# Side-chain changes in an antibody Fv directed at an antiterminator Q protein

This site on a Cardiobacterium antiterminator Q family protein mixes valines and aromatic rings with acidic and basic side chains. A binder must cover the nonpolar patches while accommodating the charges beside them. All structures and outcomes here are computed predictions, not measurements.

Target: MSDYLDIENLLLRYGRWVRSGDGRVGYPRCAAFAAAIPAVIPDDAVADMADSEGERVGRAMQALKSVNGEAHKALVVRFVYGVTDDTTAGRQFGMGSRGKVWRLRQQGYHWLSGYFCAAEIS

Starting Fv: VH: EVQLVESGGGLVQPGGSLRLSCAASGFSLSNLDAHWVRQAPGKGLEWVASIFKRLFLDSYADSVKGRFTISADTSKNTAYLQMNSLRAEDTAVYYCARVRWVEDPTEPGRYNTKDYWGQGTLVTVSS VL: DIQMTQSPSSLSASVGDRVTITCRASQSIRNSLAWYQQKPGKAPKLLIYSASTLESGVPSRFSGSRSGTDFTLTISSLQPEDFATYYCQQDFTFLVTFGQGTKVEIK

Folding the sequences together gives this model.
């Protein structure tokens, strides 16, 4: 579980980078609204990602999609769409039970960890 | 100023092909995410396809799956819709629309909304 | 697929009337619903996103609300420029669905 903290943080930053556009990730939020938000990390609390790093992660995600589309989908739903409730993710995005969503996400973490390790060696 | 300009519409026979373009300006971004939405004469809006370039993700309505292909060229800041095996029911004004990701302040989740639309390009499929 | 059932299909109202348009989702979409206005011969214009958040530059007479899977667009005091067709749209899944539209005619 803690073995994937670096991948989870990377994917949070990637999700912010994917969603960023014409500067639309704005700051019209007041402190009172921030205090009321559930345990979803707001984009303004997530560190920036340079375009070169975002493109590197994007290529890894594309490679994951080509070999395990369901795991790719589980990561996109969690980190880009921000749906952290696995029951909701499974039902709304057609991924099955909350347990299956969790397993698909672990497969994605494991595969990405191996992908980045292989890239460093070569 | 944000602008979206569609082009490539015209008259084509059934079974023919057309390629629509959506050129973006006023935001010099390499990450063009877009939707294509069409409207048949006198009818409502129908989503056709979406591309999320940075995600390498595209999706299609069932009515066009297998016949239409959405793509984007980040160097030209342009999205495309390749339309093959055209049918009379594909006759419509085709709009492109820019994606804006928005947060829900009260519930977990992010949504992609269509904050800017082009003026549309007419496709007529007729013998 | 998520079906969006919009009602009424058309209505006529006088300037100053309160107008209510309803959109029902076939399953939960949380707050992933937008409202668009389209005038004849023009592209649609975003009014409301996330069910109830007003887009910048849209008059405050427009408002949106949600009760479960029922979503409502309200125009508190109809103006002559509000003659248009209104569409709801969901995008909670990878598929996008519009309601069939509601044509608002000014008497």
């Amino acid at each position: 579980m803690s073995d994937y903290l670096d991948i989870e943080n990377l994917l949070l930053r990637y999700g912010r980078w994917v969603r960023s556009g014409d500067g639309r990730v704005g700051y019209p939020r007041c402190a009172a609204f921030a205090a009321a938000i559930p345990a979803v990390i707001p984009d303004d609390a997530v560190a920036d990602m340079a375009d070169s790093e975002g493109e590197r992660v994007g290529r890894a995600m594309q490679a994951l999609k080509s070999v395990n589309g369901e795991a790719h989908k589980a990561l996109v739903v969690r980190f880009v769409y921000g749906v952290t409730d696995d029951t909701t993710a499974g039902r709304q995005f057609g991924m099955g039970s909350r347990g299956k969503v969790w397993r698909l996400r672990q497969q994605g973490y494991h595969w990405l960890s191996g992908y980045f390790c292989a890239a460093e060696i070569s | 100023e944000v602008q979206l300009v569609e082009s490539g519409g015209g008259l084509v026979q059934p079974g023919g092909s057309l390629r629509l373009s959506c050129a973006a300006s006023g935001f010099s971004l390499s990450n063009l995410d877009a939707h294509w939405v069409r409207q048949a004469p006198g009818k409502g809006l129908e989503w056709v396809a979406s591309i999320f370039k940075r995600l390498f993700l595209d999706s299609y309505a069932d009515s066009v799956k297998g016949r239409f292909t959405i793509s984007a060229d980040t160097s030209k800041n342009t999205a495309y819709l390749q339309m093959n095996s055209l049918r009379a029911e594909d006759t419509a004004v085709y709009y492109c629309a820019r994606v804006r990701w928005v947060e829900d302040p009260t519930e977990p989740g992010r949504y992609n909304t269509k904050d800017y639309w082009g003026q549309g390009t007419l496709v007529t499929v007729s013998s | 697929d998520i079906q969006m059932t919009q009602s009424p299909s058309s209505l006529s109202a006088s300037v100053g009337d309160r107008v209510t348009i309803t959109c029902r989702a076939s399953q939960s979409i949380r707050n992933s619903l937008a409202w668009y206005q389209q005038k004849p011969g023009k592209a649609p214009k975003l009014l409301i996103y996330s069910a109830s958040t007003l887009e910048s530059g849209v008059p405050s007479r427009f408002s949106g609300s949600r009760s479960g899977t029922d979503f409502t667009l309200t125009i508190s005091s109809l103006q002559p420029e509000d003659f248009a067709t209104y569409y709801c749209q969901q995008d909670f899944t990878f598929l996008v669905t519009f309601g069939q539209g509601t044509k608002v005619e000014i008497k």

Numbering is sequential along each chain. Each step is compared with the baseline, the best design up to that point.

## 1. Heavy-chain position 110

The mutation is R to Y at position 110, in CDR-H3. The arginine touches target Y81, hydrogen-bonds to the I41 backbone and pairs with D43, but lies against the similarly charged R19.

The variant ranks better and becomes the baseline. Tyrosine contacts target R19, Y81 and G82, keeping a backbone-to-backbone hydrogen bond with Y81, and heavy-chain E103 no longer sits near target D43. Relieving repulsion while preserving packing probably outweighs the lost salt bridge.

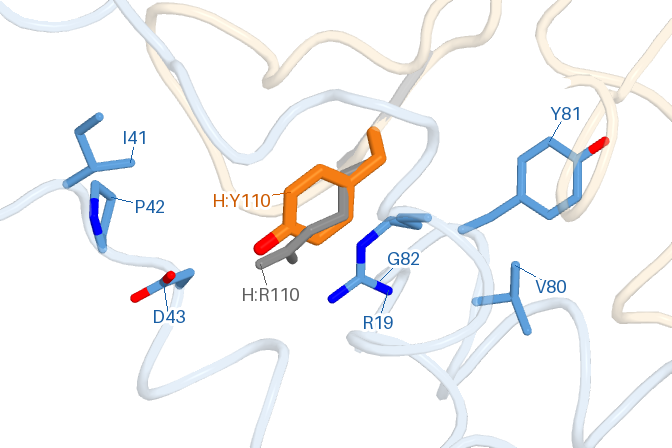
Heavy-chain R (gray) to Y (orange) at position 110, with target R19, D43 and Y81 in blue. Each close-up shows one of several predicted models, with close polar atoms joined by dashes; the text counts only contacts that most of the models share.

## 2. Heavy-chain positions 54 and 110

R to Y at position 54, in CDR-H2, accompanies Y to W at position 110. The arginine contacts target Y14, W17 and V18 and forms a salt bridge with D51; the tyrosine meets target R19, Y81 and G82.

The pair underperforms in silico and is dropped. Heavy-chain Y54 hydrogen-bonds to target E55 but gives up D51, V18 and a bond to the W17 backbone, while heavy-chain W110 loses target G82. The missing salt bridge is a plausible cause, though neither mutation is isolated.

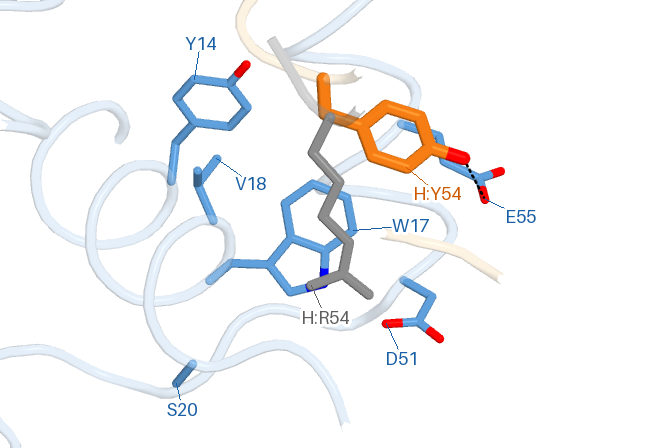
Heavy-chain R to Y at position 54, with target W17, D51 and E55.

## 3. Heavy-chain positions 52, 55 and 109

This step combines F to L at position 52 and L to A at 55, in CDR-H2, with G to N at 109, in CDR-H3. The original leucine rests on target Y14, V18 and V80, while the other two only graze the Y81 region.

The modelled interface improves, and all three are kept. Heavy-chain L52 settles against target Y81, and heavy-chain A55 touches target V76 while its backbone bonds to H72. Heavy-chain N109 stays peripheral, and heavy-chain D58 gains a salt bridge with target K65. Smaller side chains may let CDR-H2 seat more closely.

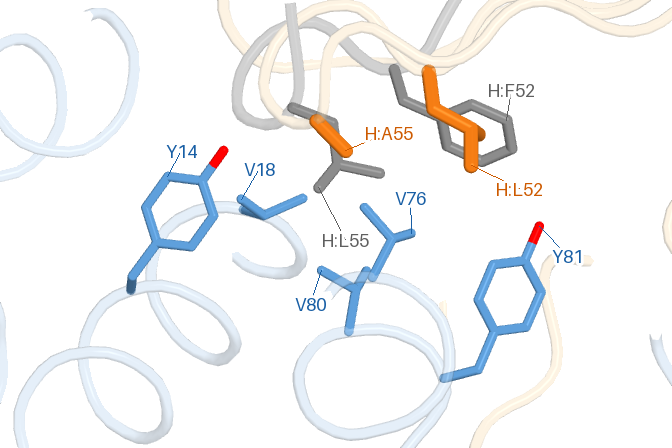
Heavy-chain F to L at position 52 and L to A at 55, with target V18, V76 and Y81.

## 4. Heavy-chain position 103

E to D at position 103 shortens a CDR-H3 side chain that skims target Y27 through C30 and F33.

The ranking is essentially unchanged, so glutamate stays. Aspartate finds no lasting partner, suggesting that those glancing contacts matter little.

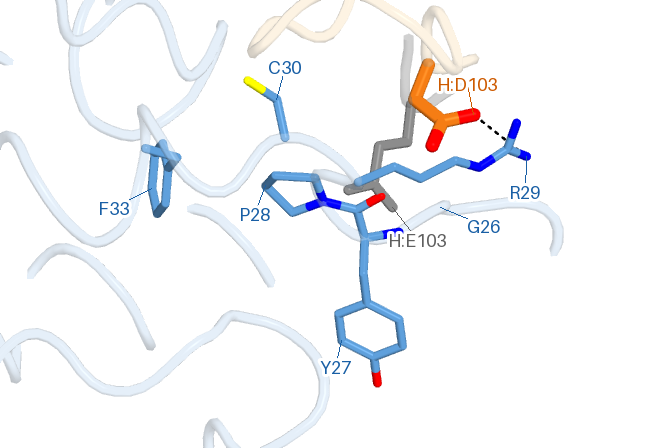
Heavy-chain E to D at position 103, with target Y27, R29 and F33.

## 5. Heavy-chain positions 98 and 100, light-chain position 49

In CDR-H3, R to W at position 98 and R to L at 100 replace arginines that lie against target R24. Light-chain Y to W at position 49 alters a framework residue without stable target contact.

The variant ranks far worse and is discarded. The pose shifts, neither new tryptophan engages, and the leucine only brushes target V25 and G26. Despite new contacts elsewhere, heavy-chain W101 loses target R19 and V80, and heavy-chain Y110 also loses R19. The added bulk may displace CDR-H3.

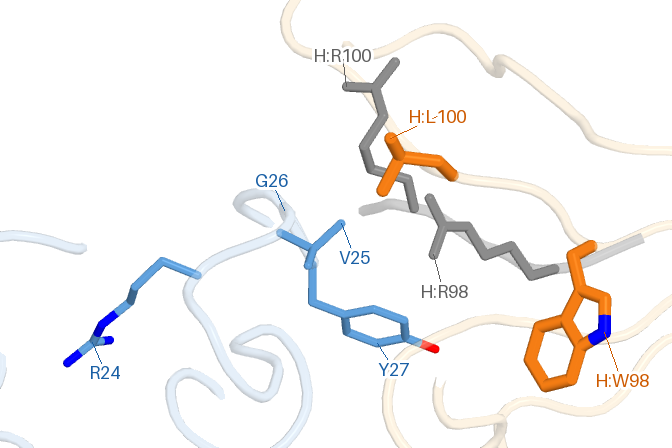
Heavy-chain R to W at position 98 and R to L at 100, with target R24 through Y27.

## 6. Light-chain position 92

F to L at position 92, in CDR-L3, replaces a residue that lies against target Q92 and bonds to it through the backbone.

The two designs rank about equally, and the baseline stands. Leucine keeps the packing without the hydrogen bond, so the ring appears dispensable.

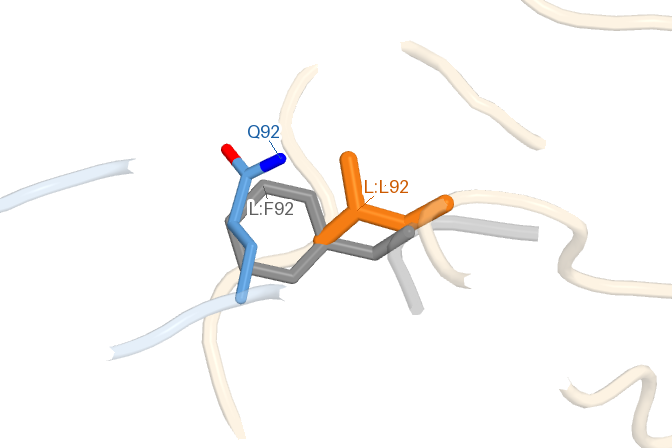
Light-chain F to L at position 92, with target Q92.

## 7. Heavy-chain position 31

N to V at position 31, in CDR-H1, changes a residue at the fringe of target V18, S20 and G21.

The modelled interface holds level, and asparagine is retained. Valine contacts target G21 and D22, but this polar loop probably offers little hydrophobic surface.

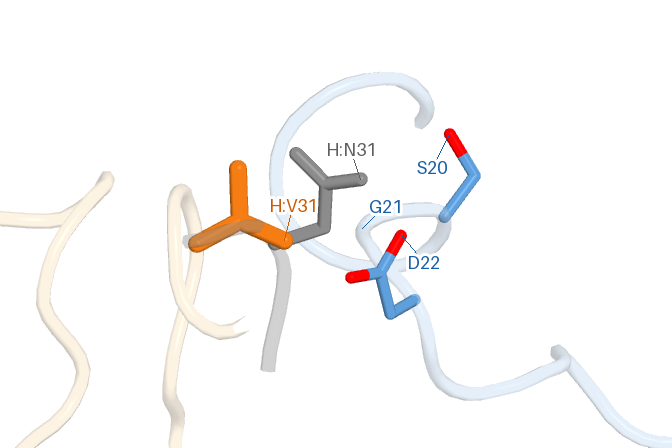
Heavy-chain N to V at position 31, with target S20, G21 and D22.

## 8. Heavy-chain positions 54, 98 and 105

The mutations are R to V at position 54, R to K at 98 and P to V at 105. The first arginine bonds to target Y14, W17, S20 and D51, the second touches R24, and the CDR-H3 proline grazes C30 and A32.

The combination underperforms severely in silico and is rejected. The antibody cannot be placed reliably, so new contacts are unknown. Losing the polar network of heavy-chain R54 would fit step 2, although removing proline could also loosen CDR-H3.

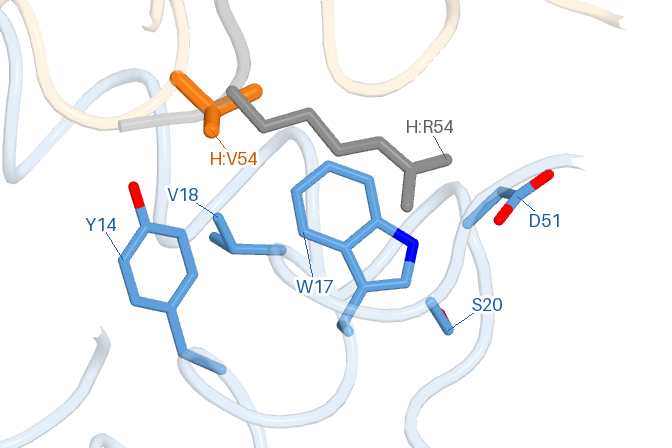
Heavy-chain R to V at position 54, overlaid on the baseline pose, with target Y14, W17 and D51.

## 9. Heavy-chain positions 52 and 56

L to M at position 52 joins F to N at 56. The leucine contacts target Y81; the phenylalanine covers target G58 and Q62, with its backbone bonded to K65.

The ranking hardly moves, and neither is kept. Methionine only skims target Y81, whereas asparagine retains Q62 and K65 and hydrogen-bonds to the G58 backbone. This polar gain may offset the reduced packing.

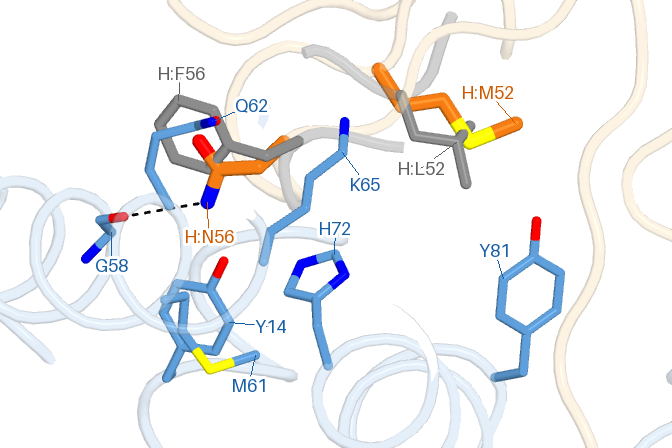
Heavy-chain L to M at position 52 and F to N at 56, with target G58, Q62, K65 and Y81.

## 10. Light-chain position 92

F to T at position 92 puts a small polar residue where the ring meets target Q92.

Performance in silico is similar, leaving the baseline in place. Threonine makes only faint contact with target Q92 and F93, implying that packing here contributes little.

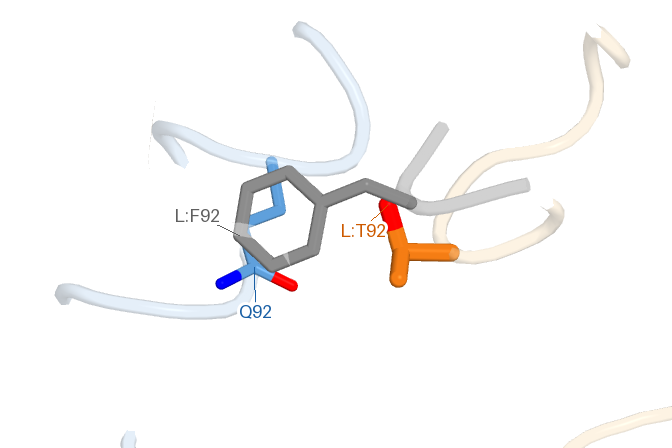
Light-chain F to T at position 92, with target Q92.

## 11. Heavy-chain position 27

F to Y at position 27 adds a hydroxyl to a CDR-H1 ring resting on target D22.

The variant ranks alongside the baseline and is not adopted. Tyrosine has no persistent contact, so the ring's approach to the acid is probably of minor value.

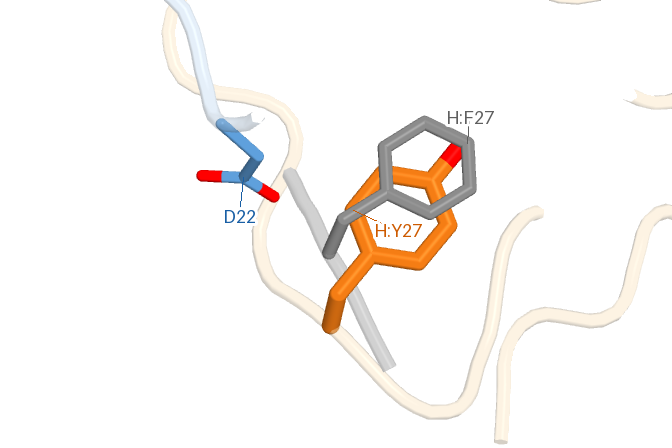
Heavy-chain F to Y at position 27, with target D22.

## 12. Heavy-chain position 109

N to Y at position 109 enlarges a residue that lightly brushes target F33 and Y81 through V83.

No appreciable change in rank follows, and asparagine remains. Tyrosine reaches target V83, apparently too small a gain to matter.

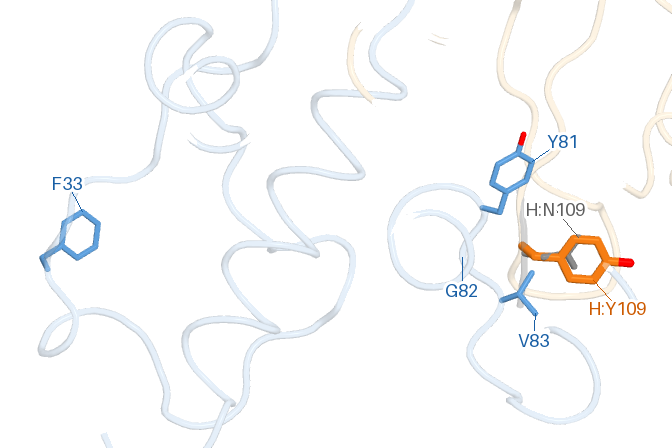
Heavy-chain N to Y at position 109, with target F33, Y81 and V83.

## 13. Heavy-chain position 108, light-chain position 95

Heavy-chain P to G at position 108 comes with light-chain L to T at position 95. The CDR-H3 proline sits against target F33 and I37; the CDR-L3 leucine has no consistent target partner.

The pair outperforms the baseline in silico and is carried forward. Glycine merely grazes target G82 and threonine stays unengaged, so the contacts do not explain the gain. Either mutation might help its loop adopt a better shape.

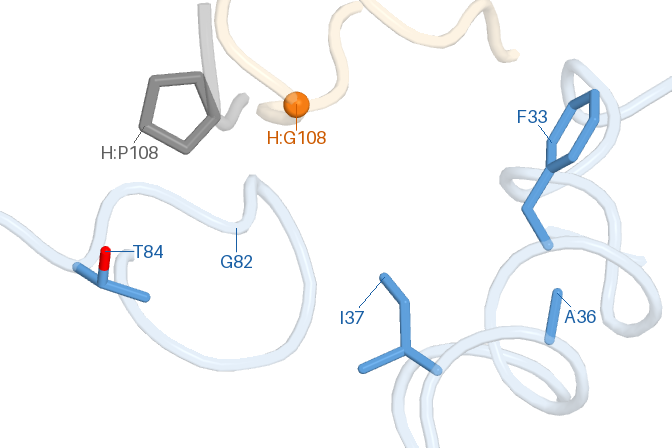
Heavy-chain P to G at position 108, with target F33, I37 and G82.

## 14. Heavy-chain positions 28 and 98, light-chain position 94

Heavy-chain S to L at position 28 and R to N at 98 accompany light-chain F to H at 94. The serine backbone bonds to target D22, which the arginine now only approaches. The phenylalanine nestles among target K73, V77, Y81 and F93.

The result is a near tie, and the baseline is retained. Leucine touches target D22 and R24, while asparagine is disengaged. Histidine keeps target K73 and F93 and adds a hydrogen bond to K73, perhaps compensating for lost nonpolar contact.

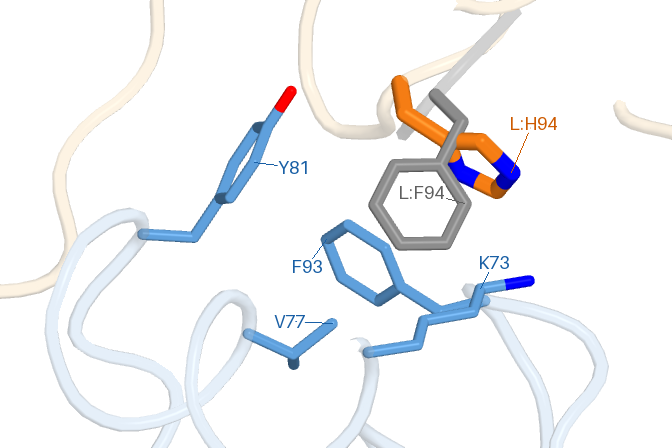
Light-chain F to H at position 94, with target K73, V77, Y81 and F93.

## 15. Heavy-chain positions 55 and 110

A to L at position 55 is paired with Y to T at 110. The alanine contacts target H72 and V76, and the tyrosine spans target R19 and Y81.

The modelled interface deteriorates sharply, and both are dropped. Leucine regains target Y14, V18 and V80 but loses the H72 bond. Threonine keeps target R19 and bonds to the V80 and Y81 backbones, yet neither it nor heavy-chain L52 packs against Y81. Uncovering that ring may be costly, though the mutations cannot be separated.

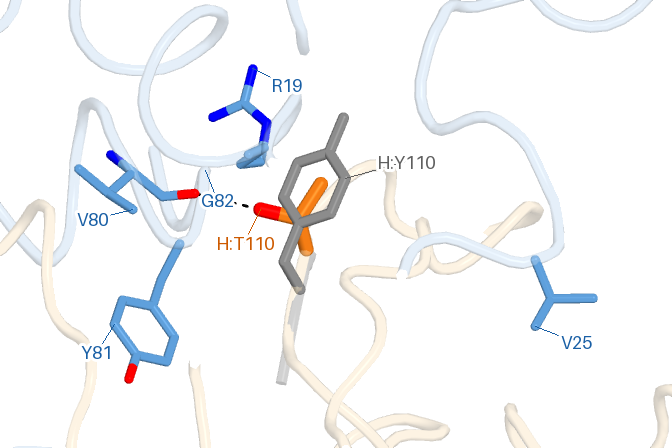
Heavy-chain Y to T at position 110, with target R19, V80 and Y81.

## 16. Heavy-chain position 110, light-chain position 30

Heavy-chain Y to G at position 110 removes the ring contacting target R19 and Y81. Light-chain R to W at position 30, in CDR-L1, replaces a residue bordering target V83, D85 and T88.

This design ranks much worse and is set aside. The pose moves, neither new residue holds a contact, and heavy-chain L52 and W101 both leave target Y81, meeting V18 and P28 respectively. As in step 15, losing the tyrosine is a likely but unproven cause.

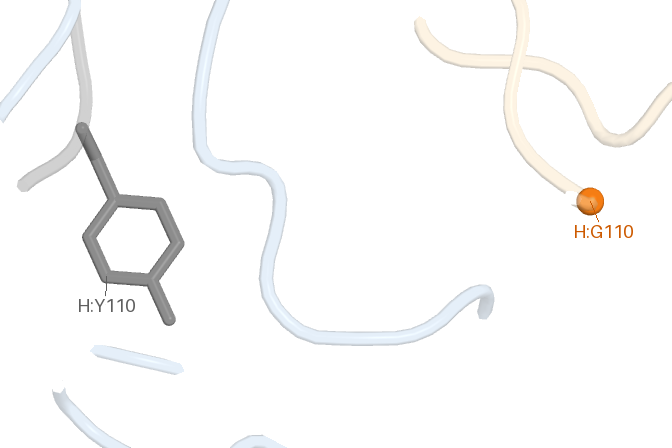
Heavy-chain Y to G at position 110, with the baseline overlaid on the new pose and no target residue near enough to draw.

## The resulting design and what the predictions favor

The best design comes from step 13 and ranks far better than the start, with a confidently predicted interface. It carries heavy-chain L52, A55, G108, N109 and Y110, and light-chain T95.

Final Fv: VH: EVQLVESGGGLVQPGGSLRLSCAASGFSLSNLDAHWVRQAPGKGLEWVASILKRAFLDSYADSVKGRFTISADTSKNTAYLQMNSLRAEDTAVYYCARVRWVEDPTEGNYYNTKDYWGQGTLVTVSS VL: DIQMTQSPSSLSASVGDRVTITCRASQSIRNSLAWYQQKPGKAPKLLIYSASTLESGVPSRFSGSRSGTDFTLTISSLQPEDFATYYCQQDFTFTVTFGQGTKVEIK

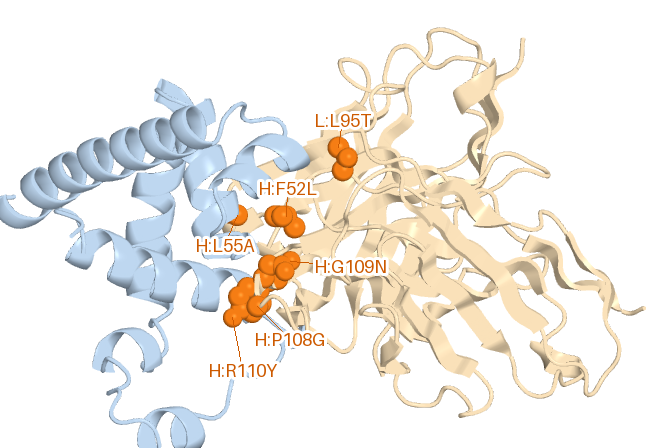
The final complex, with the target pale blue, the binder pale orange and side chains that differ from the start as orange spheres.

The predictions favor surrounding target Y81 with nonpolar and aromatic side chains: heavy-chain L52, W101 and Y110, and light-chain F94. Tyrosine at heavy-chain 110, neutral beside target R19, is the only gain shown in isolation. In CDR-H2, the favored combination has arginine at 54 for target D51 and the W17 backbone, a small residue at 55 near target H72 and V76, and aspartate at 58 for target K65.

Heavy-chain positions 27, 31, 103 and 109 and light-chain position 92 tolerate the single mutations tried, without benefit. On evidence from combined mutations, the predictions disfavor replacing heavy-chain R54, shrinking heavy-chain Y110, or placing bulky nonpolar residues at heavy-chain 55, 98 and 100.